The target was a carrier domain-containing protein from Streptomyces.

Target sequence: MFNGAANEAFSDVDGISRVIGAEMGDILSRVPLTPDEDFAASGGDSLRAVDLINRLVDRWHPVEGDAAERLRAALVTAVFDQATPGHLAAVVVAESRPPAT

Starting nanobody binder, numbered sequentially along the chain: QVQLVESGGGLVQAGDSLRLSCAASGRAGMFFNLGWFRQAPGKERERVASINLLYSSTDYADSVKGRFTISRDNAKRTLYLQMNTLKPEDTAVYYCAAGPEDDFDYWGQGTQVTVSS

Predicted complex (target, then binder):
Amino acid sequence: MFNGAANEAFSDVDGISRVIGAEMGDILSRVPLTPDEDFAASGGDSLRAVDLINRLVDRWHPVEGDAAERLRAALVTAVFDQATPGHLAAVVVAESRPPAT
Amino acid sequence: QVQLVESGGGLVQAGDSLRLSCAASGRAGMFFNLGWFRQAPGKERERVASINLLYSSTDYADSVKGRFTISRDNAKRTLYLQMNTLKPEDTAVYYCAAGPEDDFDYWGQGTQVTVSS
Repeated sequence: MFNGAANEAFSDVDGISRVIGAEMGDILSRVPLTPDEDFAASGGDSLRAVDLINRLVDRWHPVEGDAAERLRAALVTAVFDQATPGHLAAVVVAESRPPAT
Repeated sequence: QVQLVESGGGLVQAGDSLRLSCAASGRAGMFFNLGWFRQAPGKERERVASINLLYSSTDYADSVKGRFTISRDNAKRTLYLQMNTLKPEDTAVYYCAAGPEDDFDYWGQGTQVTVSS
């Protein structure tokens, strides 16, 4: 990916969605979920959702702080509403800064 | 759709045990904040026990500590309340409640527990 503050947040969404789908698949012992497959409908539960949320926060905000806590809170709400890789990817983009370098 | 359905209530003798179950359907299986409340006739509803899966915390009302245990079966997406050493003052309608993080936004219809002397 090209570096640049003006480069697109939403080209990152597709990549982030694939990463989340892979994390969900790993937790559920299956192939990665597609952007529209729901974690709960695929066998997920609240404890596995905690695992997922922790993995995602660690990936995009590995340093404890206000940004990490905002992402965690947003993911908690999003998982309750619709736990799909696409939806969670949009949340990650909205609540996280782009990855450094 | 979110639905919570309690079961396991009934009439028992003081000193007996009961196990209440709360089955969740729809998105309710993804709740992180889960609890049991009760309401006796003429009294306000009170929290009996709660568990927050996000913060790994469990809380009980003082009146039930050591006698009641809240637990969850992840495979069945079912919340339980094990009630041991029941007393007549435990007589109430018991409600399952749940919410996404810190609140209890969704409620079951309740199940009656009656403890006779």

All structures and binding effects described here were computed rather than measured, so however plausible, they remain predictions.

## Round 1: CDR2 and CDR3

The double replacement L54M+P100L outperformed the starting design in silico and became the baseline. In the binder's CDR2, Leu54 had rested against target Val76, whereas the longer, more flexible Met54 reached target Val50 and Arg72. In CDR3, Leu100 lay against target Phe80, as Pro100 had before it. Elsewhere, binder Met30 picked up target Gly44, and binder Glu101 lost touch with target Val76.

Methionine may have adapted better to the surface of the target's helices, and leucine may have offered the Phe80 ring a better nonpolar partner. Because the replacements came together, neither could be credited alone.

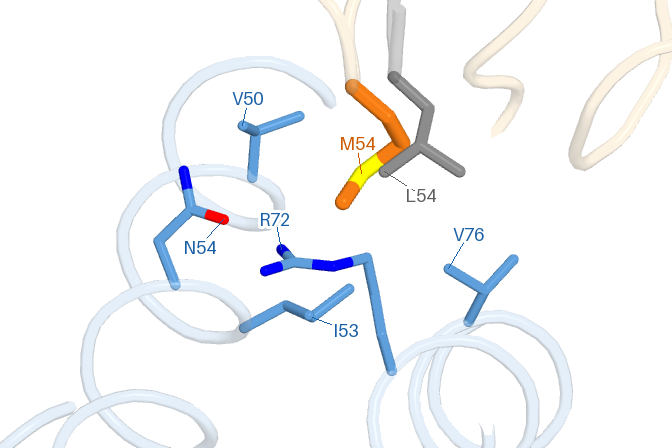
L54M is shown near target Val50, Ile53, Asn54, Arg72 and Val76, with the old side chain in gray, the new one in orange and target residues in blue. Dashes in these pictures mark polar contacts in a single prediction; some don't hold up in repeat predictions, and the text doesn't count them.

## Round 2: CDR1 position 27

R27K performed about the same as the baseline in silico and was not kept. Binder Arg27 had hydrogen-bonded to the backbone of target Val79 and Phe80 in the starting design, but had no stable partner in the baseline. Lys27 formed a salt bridge with target Asp81 and a hydrogen bond to its backbone, while binder Met30 lost its contact with target Gly44. Charge pairs exposed to water often contribute little, which may be why the new one brought no predicted advantage.

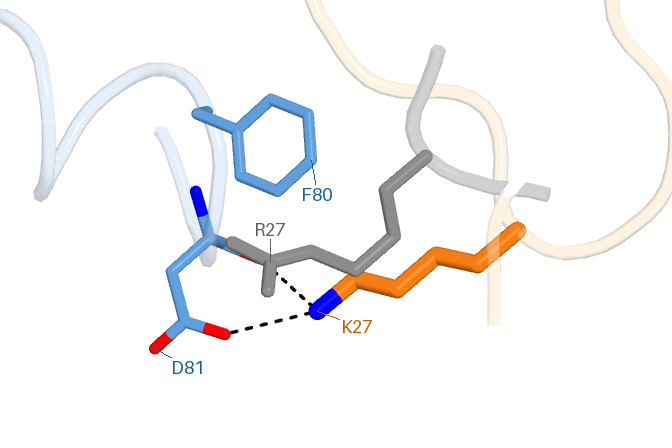
R27K is shown near target Phe80 and Asp81, with the old binder laid onto the new pose.

## Round 3: CDR1 position 31

With F31Y, the design underperformed the baseline in silico, so phenylalanine stayed. Binder Phe31 had held two parts of the target, hydrogen-bonding to Ser46 through its backbone and laying its side chain against Phe80. The tyrosine variant could not be placed reliably on the target, leaving no new contacts to interpret. Tyrosine differs only by a hydroxyl, so the site may have lacked either room or a polar partner for that group.

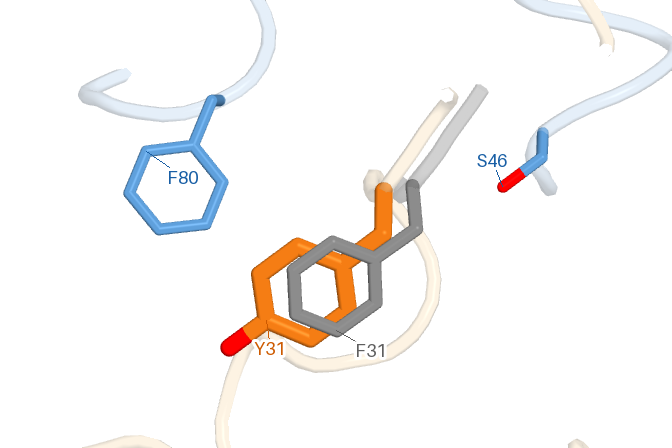
F31Y is shown with target Ser46 and Phe80.

## Round 4: CDR1 positions 29 and 32

G29F+F32L underperformed the baseline by a wide margin in silico and was discarded. Binder Gly29 had only grazed target Ser46, while binder Phe32 had covered a largely nonpolar patch of target Ser46, Ala49, Val50, Ile53 and Val76. After the replacements, the binder had no dependable predicted placement.

Leucine might have left that patch underfilled, and a ring in place of glycine might have crowded or reshaped the loop. The round could not separate these possibilities.

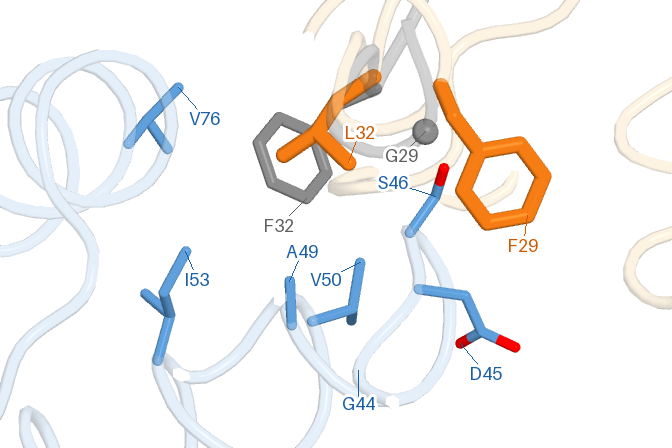
G29F+F32L is shown with target Gly44, Asp45, Ser46, Ala49, Val50, Ile53 and Val76.

## Round 5: CDR3 position 106

Y106W outperformed the baseline in silico and was carried forward with Met54 and Leu100. Binder Tyr106 had leaned on target Phe80, and Trp106 kept the same partner. The gain therefore probably came from the quality of an existing contact, since the broader indole ring can cover more of a neighboring aromatic side chain. Phe80 was now met by binder Phe31, Leu100 and Trp106.

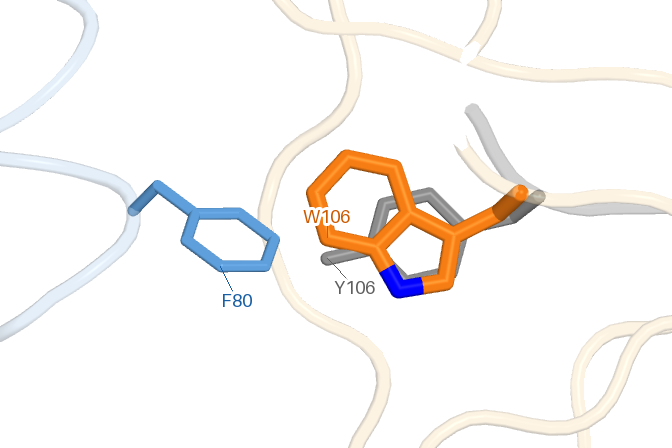
Y106W is shown beside target Phe80.

## Round 6: CDR1 position 27

Tried on the baseline that now carried Trp106, R27K came out roughly level in silico and was again left out. Neither Arg27 nor Lys27 of the binder held a lasting contact with the target. The salt bridge to target Asp81 seen in round 2 did not recur, which suggested that it had been an incidental arrangement of a mobile side chain.

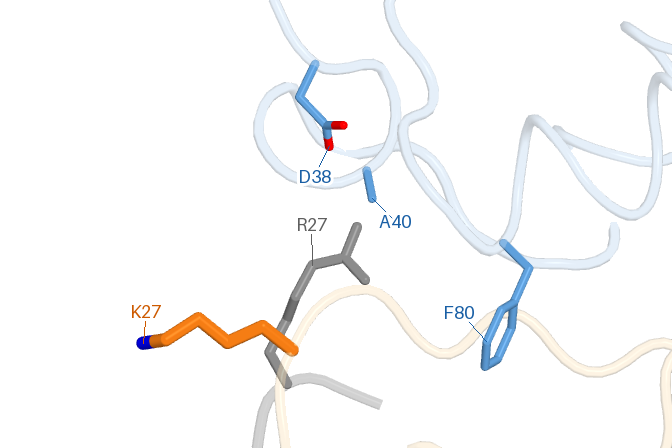
R27K is shown with target Asp38, Ala40 and Phe80.

## Round 7: CDR3 position 100

The replacement L100Y heavily underperformed the baseline in silico, and Leu100 remained. Leucine had contacted target Phe80, while Tyr100 touched both Phe80 and target Thr77. The contacts alone did not explain so large a drop. One possibility was that a rigid ring fitted poorly in a space that had accommodated the more compact proline and leucine. Reaching an additional target residue did not in itself make a better design.

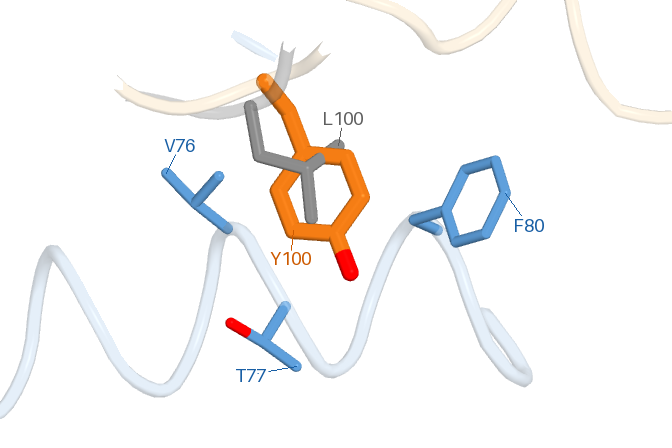
L100Y is shown with target Val76, Thr77 and Phe80.

## Round 8: CDR2 position 53

L53F underperformed the baseline in silico and was dropped. Binder Leu53 had only brushed target Ser46, Leu47 and Val50, whereas Phe53 pressed against Ser46 and Leu47. The binder's framework Arg72 also gained a hydrogen bond to target Ser46, but binder Glu101 lost the contact it had by then with target Ala73. Changes on opposite sides of the interface suggested that the ring had shifted the binder slightly, trading fit in CDR3 for closer contact near CDR2.

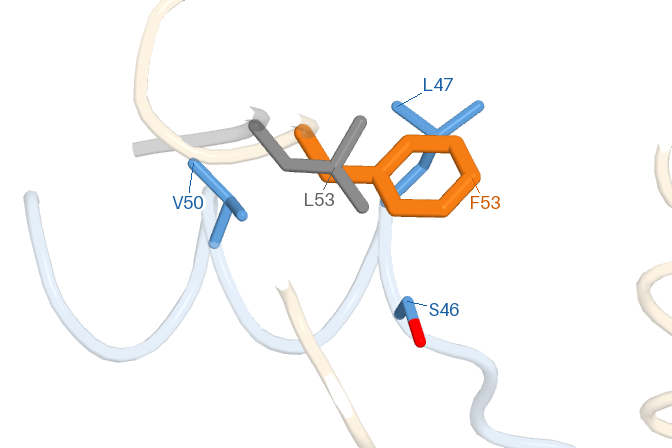
L53F is shown with target Ser46, Leu47 and Val50.

## Round 9: CDR1 positions 27 and 29

Together, R27K+G29I underperformed in silico, leaving the baseline unchanged. Binder position 27 had no regular partner before or after, and Ile29 merely skimmed target Phe80, as Gly29 did in this baseline. Binder Arg72 gained a hydrogen bond to target Ser46, but binder Met30 lost target Gly44, and binder Met54 lost a contact it had with target Val76.

Since R27K alone had been neutral on the same baseline, G29I was the likelier cause. Glycine allows backbone shapes that a branched side chain resists, and the loop may have needed that freedom to seat Met30.

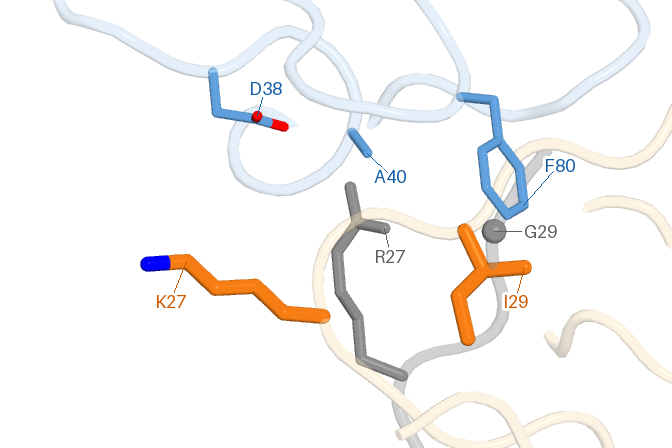
R27K+G29I is shown with target Asp38, Ala40 and Phe80.

## Round 10: CDR1 and CDR3

In silico, G29V+L100W underperformed the baseline severely, and neither replacement was retained. Binder Gly29 had been in marginal contact with target Phe80, and binder Leu100 had sat against it. No trustworthy arrangement of the complex emerged for the variant.

The result agreed with earlier signs that position 29 suited glycine and that position 100 had little room for a large ring. Either replacement, or both, could have been responsible.

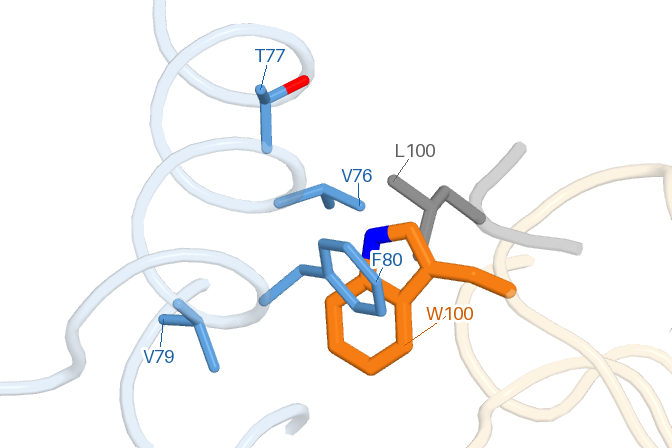
L100W is shown with target Val76, Thr77, Val79 and Phe80.

## Round 11: CDR2 position 58

T58I roughly matched the baseline in silico and was not adopted. Neither Thr58 nor Ile58 of the binder engaged the target consistently, so the added nonpolar surface apparently had nothing to cover. Binder Arg27 gained a hydrogen bond to the backbone of target Asp81, but as in round 2, a link to that residue came with no clear benefit.

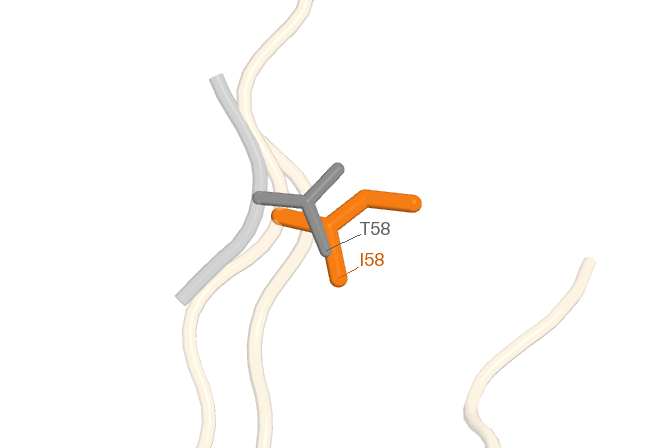
T58I is shown with no target residue close enough to be drawn.

## Round 12: CDR1 position 27

Reversing a charge with R27D left performance essentially unchanged in silico, and the baseline kept its arginine. Binder Asp27, like Arg27, found no stable partner on the target. With arginine, lysine and aspartate all faring alike, charge at this position appeared to matter little to predicted binding.

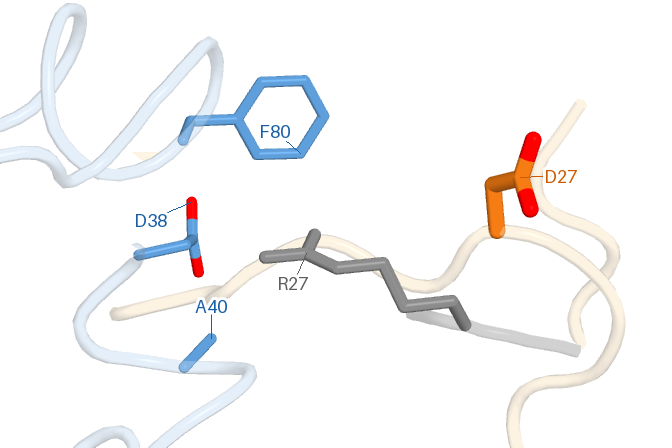
R27D is shown with target Asp38, Ala40 and Phe80.

## Round 13: CDR2 position 53

The L53W variant underperformed the baseline in silico and was set aside. Binder Trp53 settled against target Ser46 and Leu47, where Leu53 had made only light contact with those residues and Val50. As with phenylalanine, binder Arg72 gained a hydrogen bond to target Ser46 and binder Glu101 parted from target Ala73. The same pattern from two different rings strengthened the inference that bulk here nudged the binder out of its preferred position.

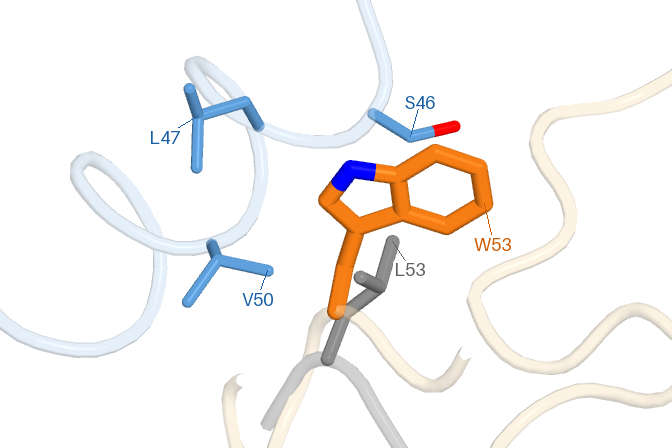
L53W is shown with target Ser46, Leu47 and Val50.

## Round 14: CDR3 position 101

With E101L, the design outperformed the baseline in silico, and Leu101 joined Met54, Leu100 and Trp106 in the new baseline. Binder Glu101 had touched target Ala73, while Leu101 covered both Ala73 and Val76. Binder Met54 gave up its own contact with Val76.

These two helical target residues have small nonpolar side chains that offer a carboxylate nothing to pair with. Leucine probably suited them because it could bury that surface without the cost of drawing a charge out of water.

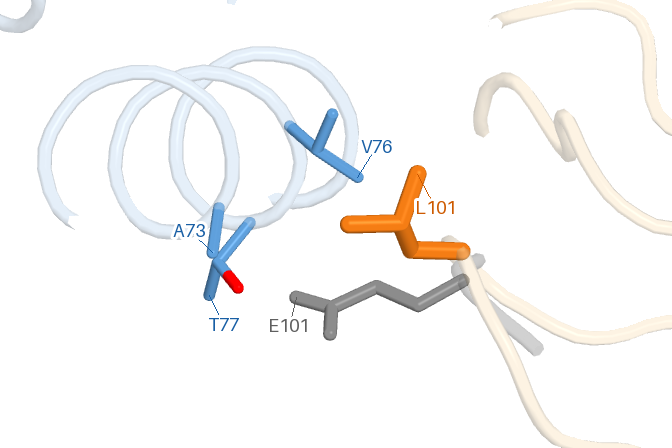
E101L is shown with target Ala73, Val76 and Thr77.

## Round 15: CDR1 position 30

M30G underperformed the baseline sharply in silico, so methionine was kept. Binder Met30 had nestled among target Phe39, Ala40, Gly44, Asp45, Ala49 and Val79, a site where a loop meets the helices. Gly30 managed only a faint contact with target Ser46, and a new contact between binder Arg27 and target Asp81 did not compensate. Removing the side chain presumably left this mostly nonpolar pocket empty, marking Met30 as a likely anchor.

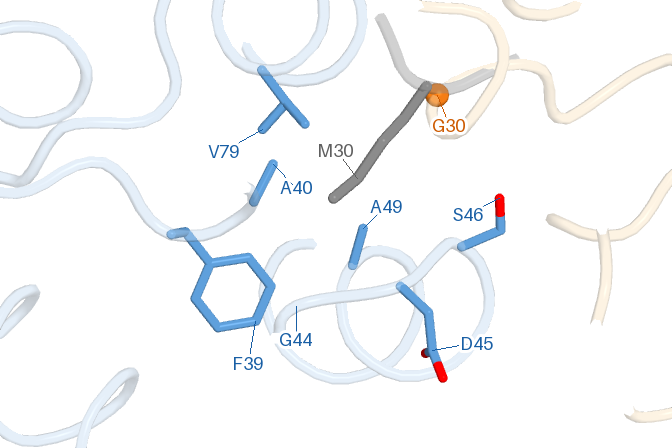
M30G is shown with target Phe39, Ala40, Gly44, Asp45, Ser46, Ala49 and Val79.

## Round 16: CDR1 position 30

The replacement M30D also underperformed the baseline by a large margin in silico and was rejected. Binder Asp30 exchanged methionine's pocket contacts for a hydrogen bond to target Ser46. Binder Arg72 bonded to Ser46 as well, while the binder's framework Asn74 stopped resting against target Asp45.

Aspartate is short and charged, and may additionally have been repelled by Asp45. Since glycine had also fared poorly, the simplest explanation was the loss of a long nonpolar side chain, which hydrogen bonds could not make up for.

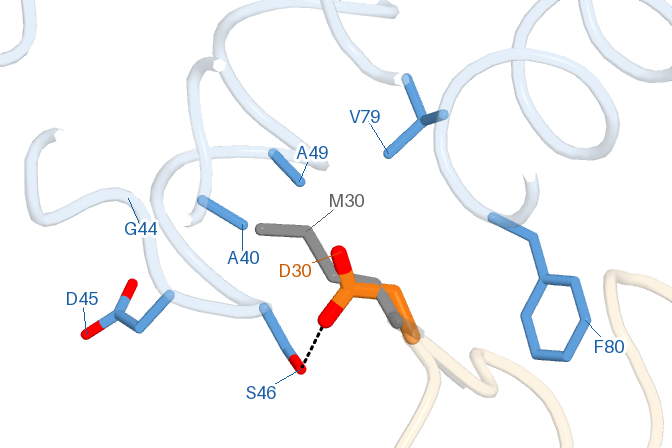
M30D is shown with target Ala40, Gly44, Asp45, Ser46, Ala49, Val79 and Phe80.

## Round 17: CDR2 position 55

Y55D underperformed the baseline in silico and was not carried forward. Binder Tyr55 had hydrogen-bonded to target Glu69, whereas Asp55 made no persistent contact. Binder Met54 regained target Val76, but binder Met30 lost target Ala49, and binder Asn74 lost its hydrogen bond to target Asp45. The likely reason was that aspartate removed a long-reaching hydrogen-bond donor and put a negative charge near the acidic Glu69.

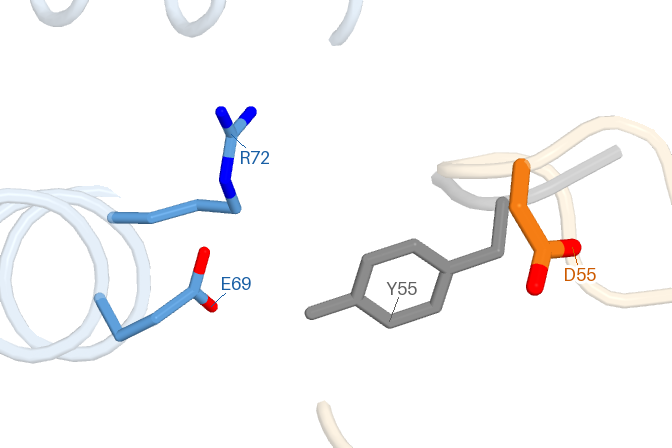
Y55D is shown with target Glu69 and Arg72.

## The best design and the target's preferences

The best design was the baseline set in round 14, carrying L54M+P100L+E101L+Y106W. It outperformed the starting nanobody by a wide margin in silico, although its predicted interface was only moderately confident.

Final sequence: QVQLVESGGGLVQAGDSLRLSCAASGRAGMFFNLGWFRQAPGKERERVASINLMYSSTDYADSVKGRFTISRDNAKRTLYLQMNTLKPEDTAVYYCAAGLLDDFDWWGQGTQVTVSS

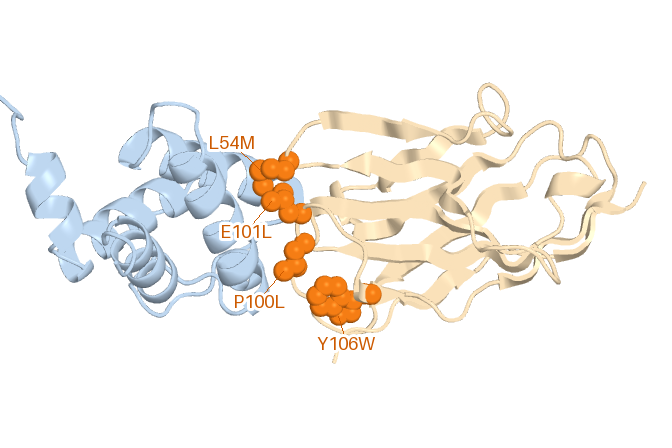
The whole final complex is shown with the target in pale blue, the binder in pale orange and the side chains that differ from the start as orange spheres.

The predictions favored a mostly nonpolar binding surface with closely matched side-chain sizes. In the binder's CDR1, they favored a long nonpolar residue, Met30, in the pocket bordered by target Phe39, Ala40, Ala49 and Val79. Beside it, Phe31 linked target Ser46 and Phe80, and Phe32 covered the patch around target Val50, Ile53 and Val76, though position 32 was never tested alone.

In CDR3, they favored an aliphatic Leu100 and a broad aromatic Trp106 around target Phe80, with an uncharged Leu101 over target Ala73 and Val76. The flexible binder Met54, introduced only together with Leu100, lay across target Val50, Ile53 and Arg72. Binder Tyr55 supplied a useful hydrogen-bond donor for target Glu69, and the untested framework Asn74 bonded to target Asp45.

The predictions disfavored glycine or aspartate at binder position 30, tyrosine at 31, large rings at 53 and 100, and aspartate at 55. They also leaned toward keeping Gly29, although it was only ever replaced alongside another residue. The replacements tried at binder positions 27 and 58 made little difference, and extra polar contacts with target Ser46 or Asp81 were no substitute for a good nonpolar fit.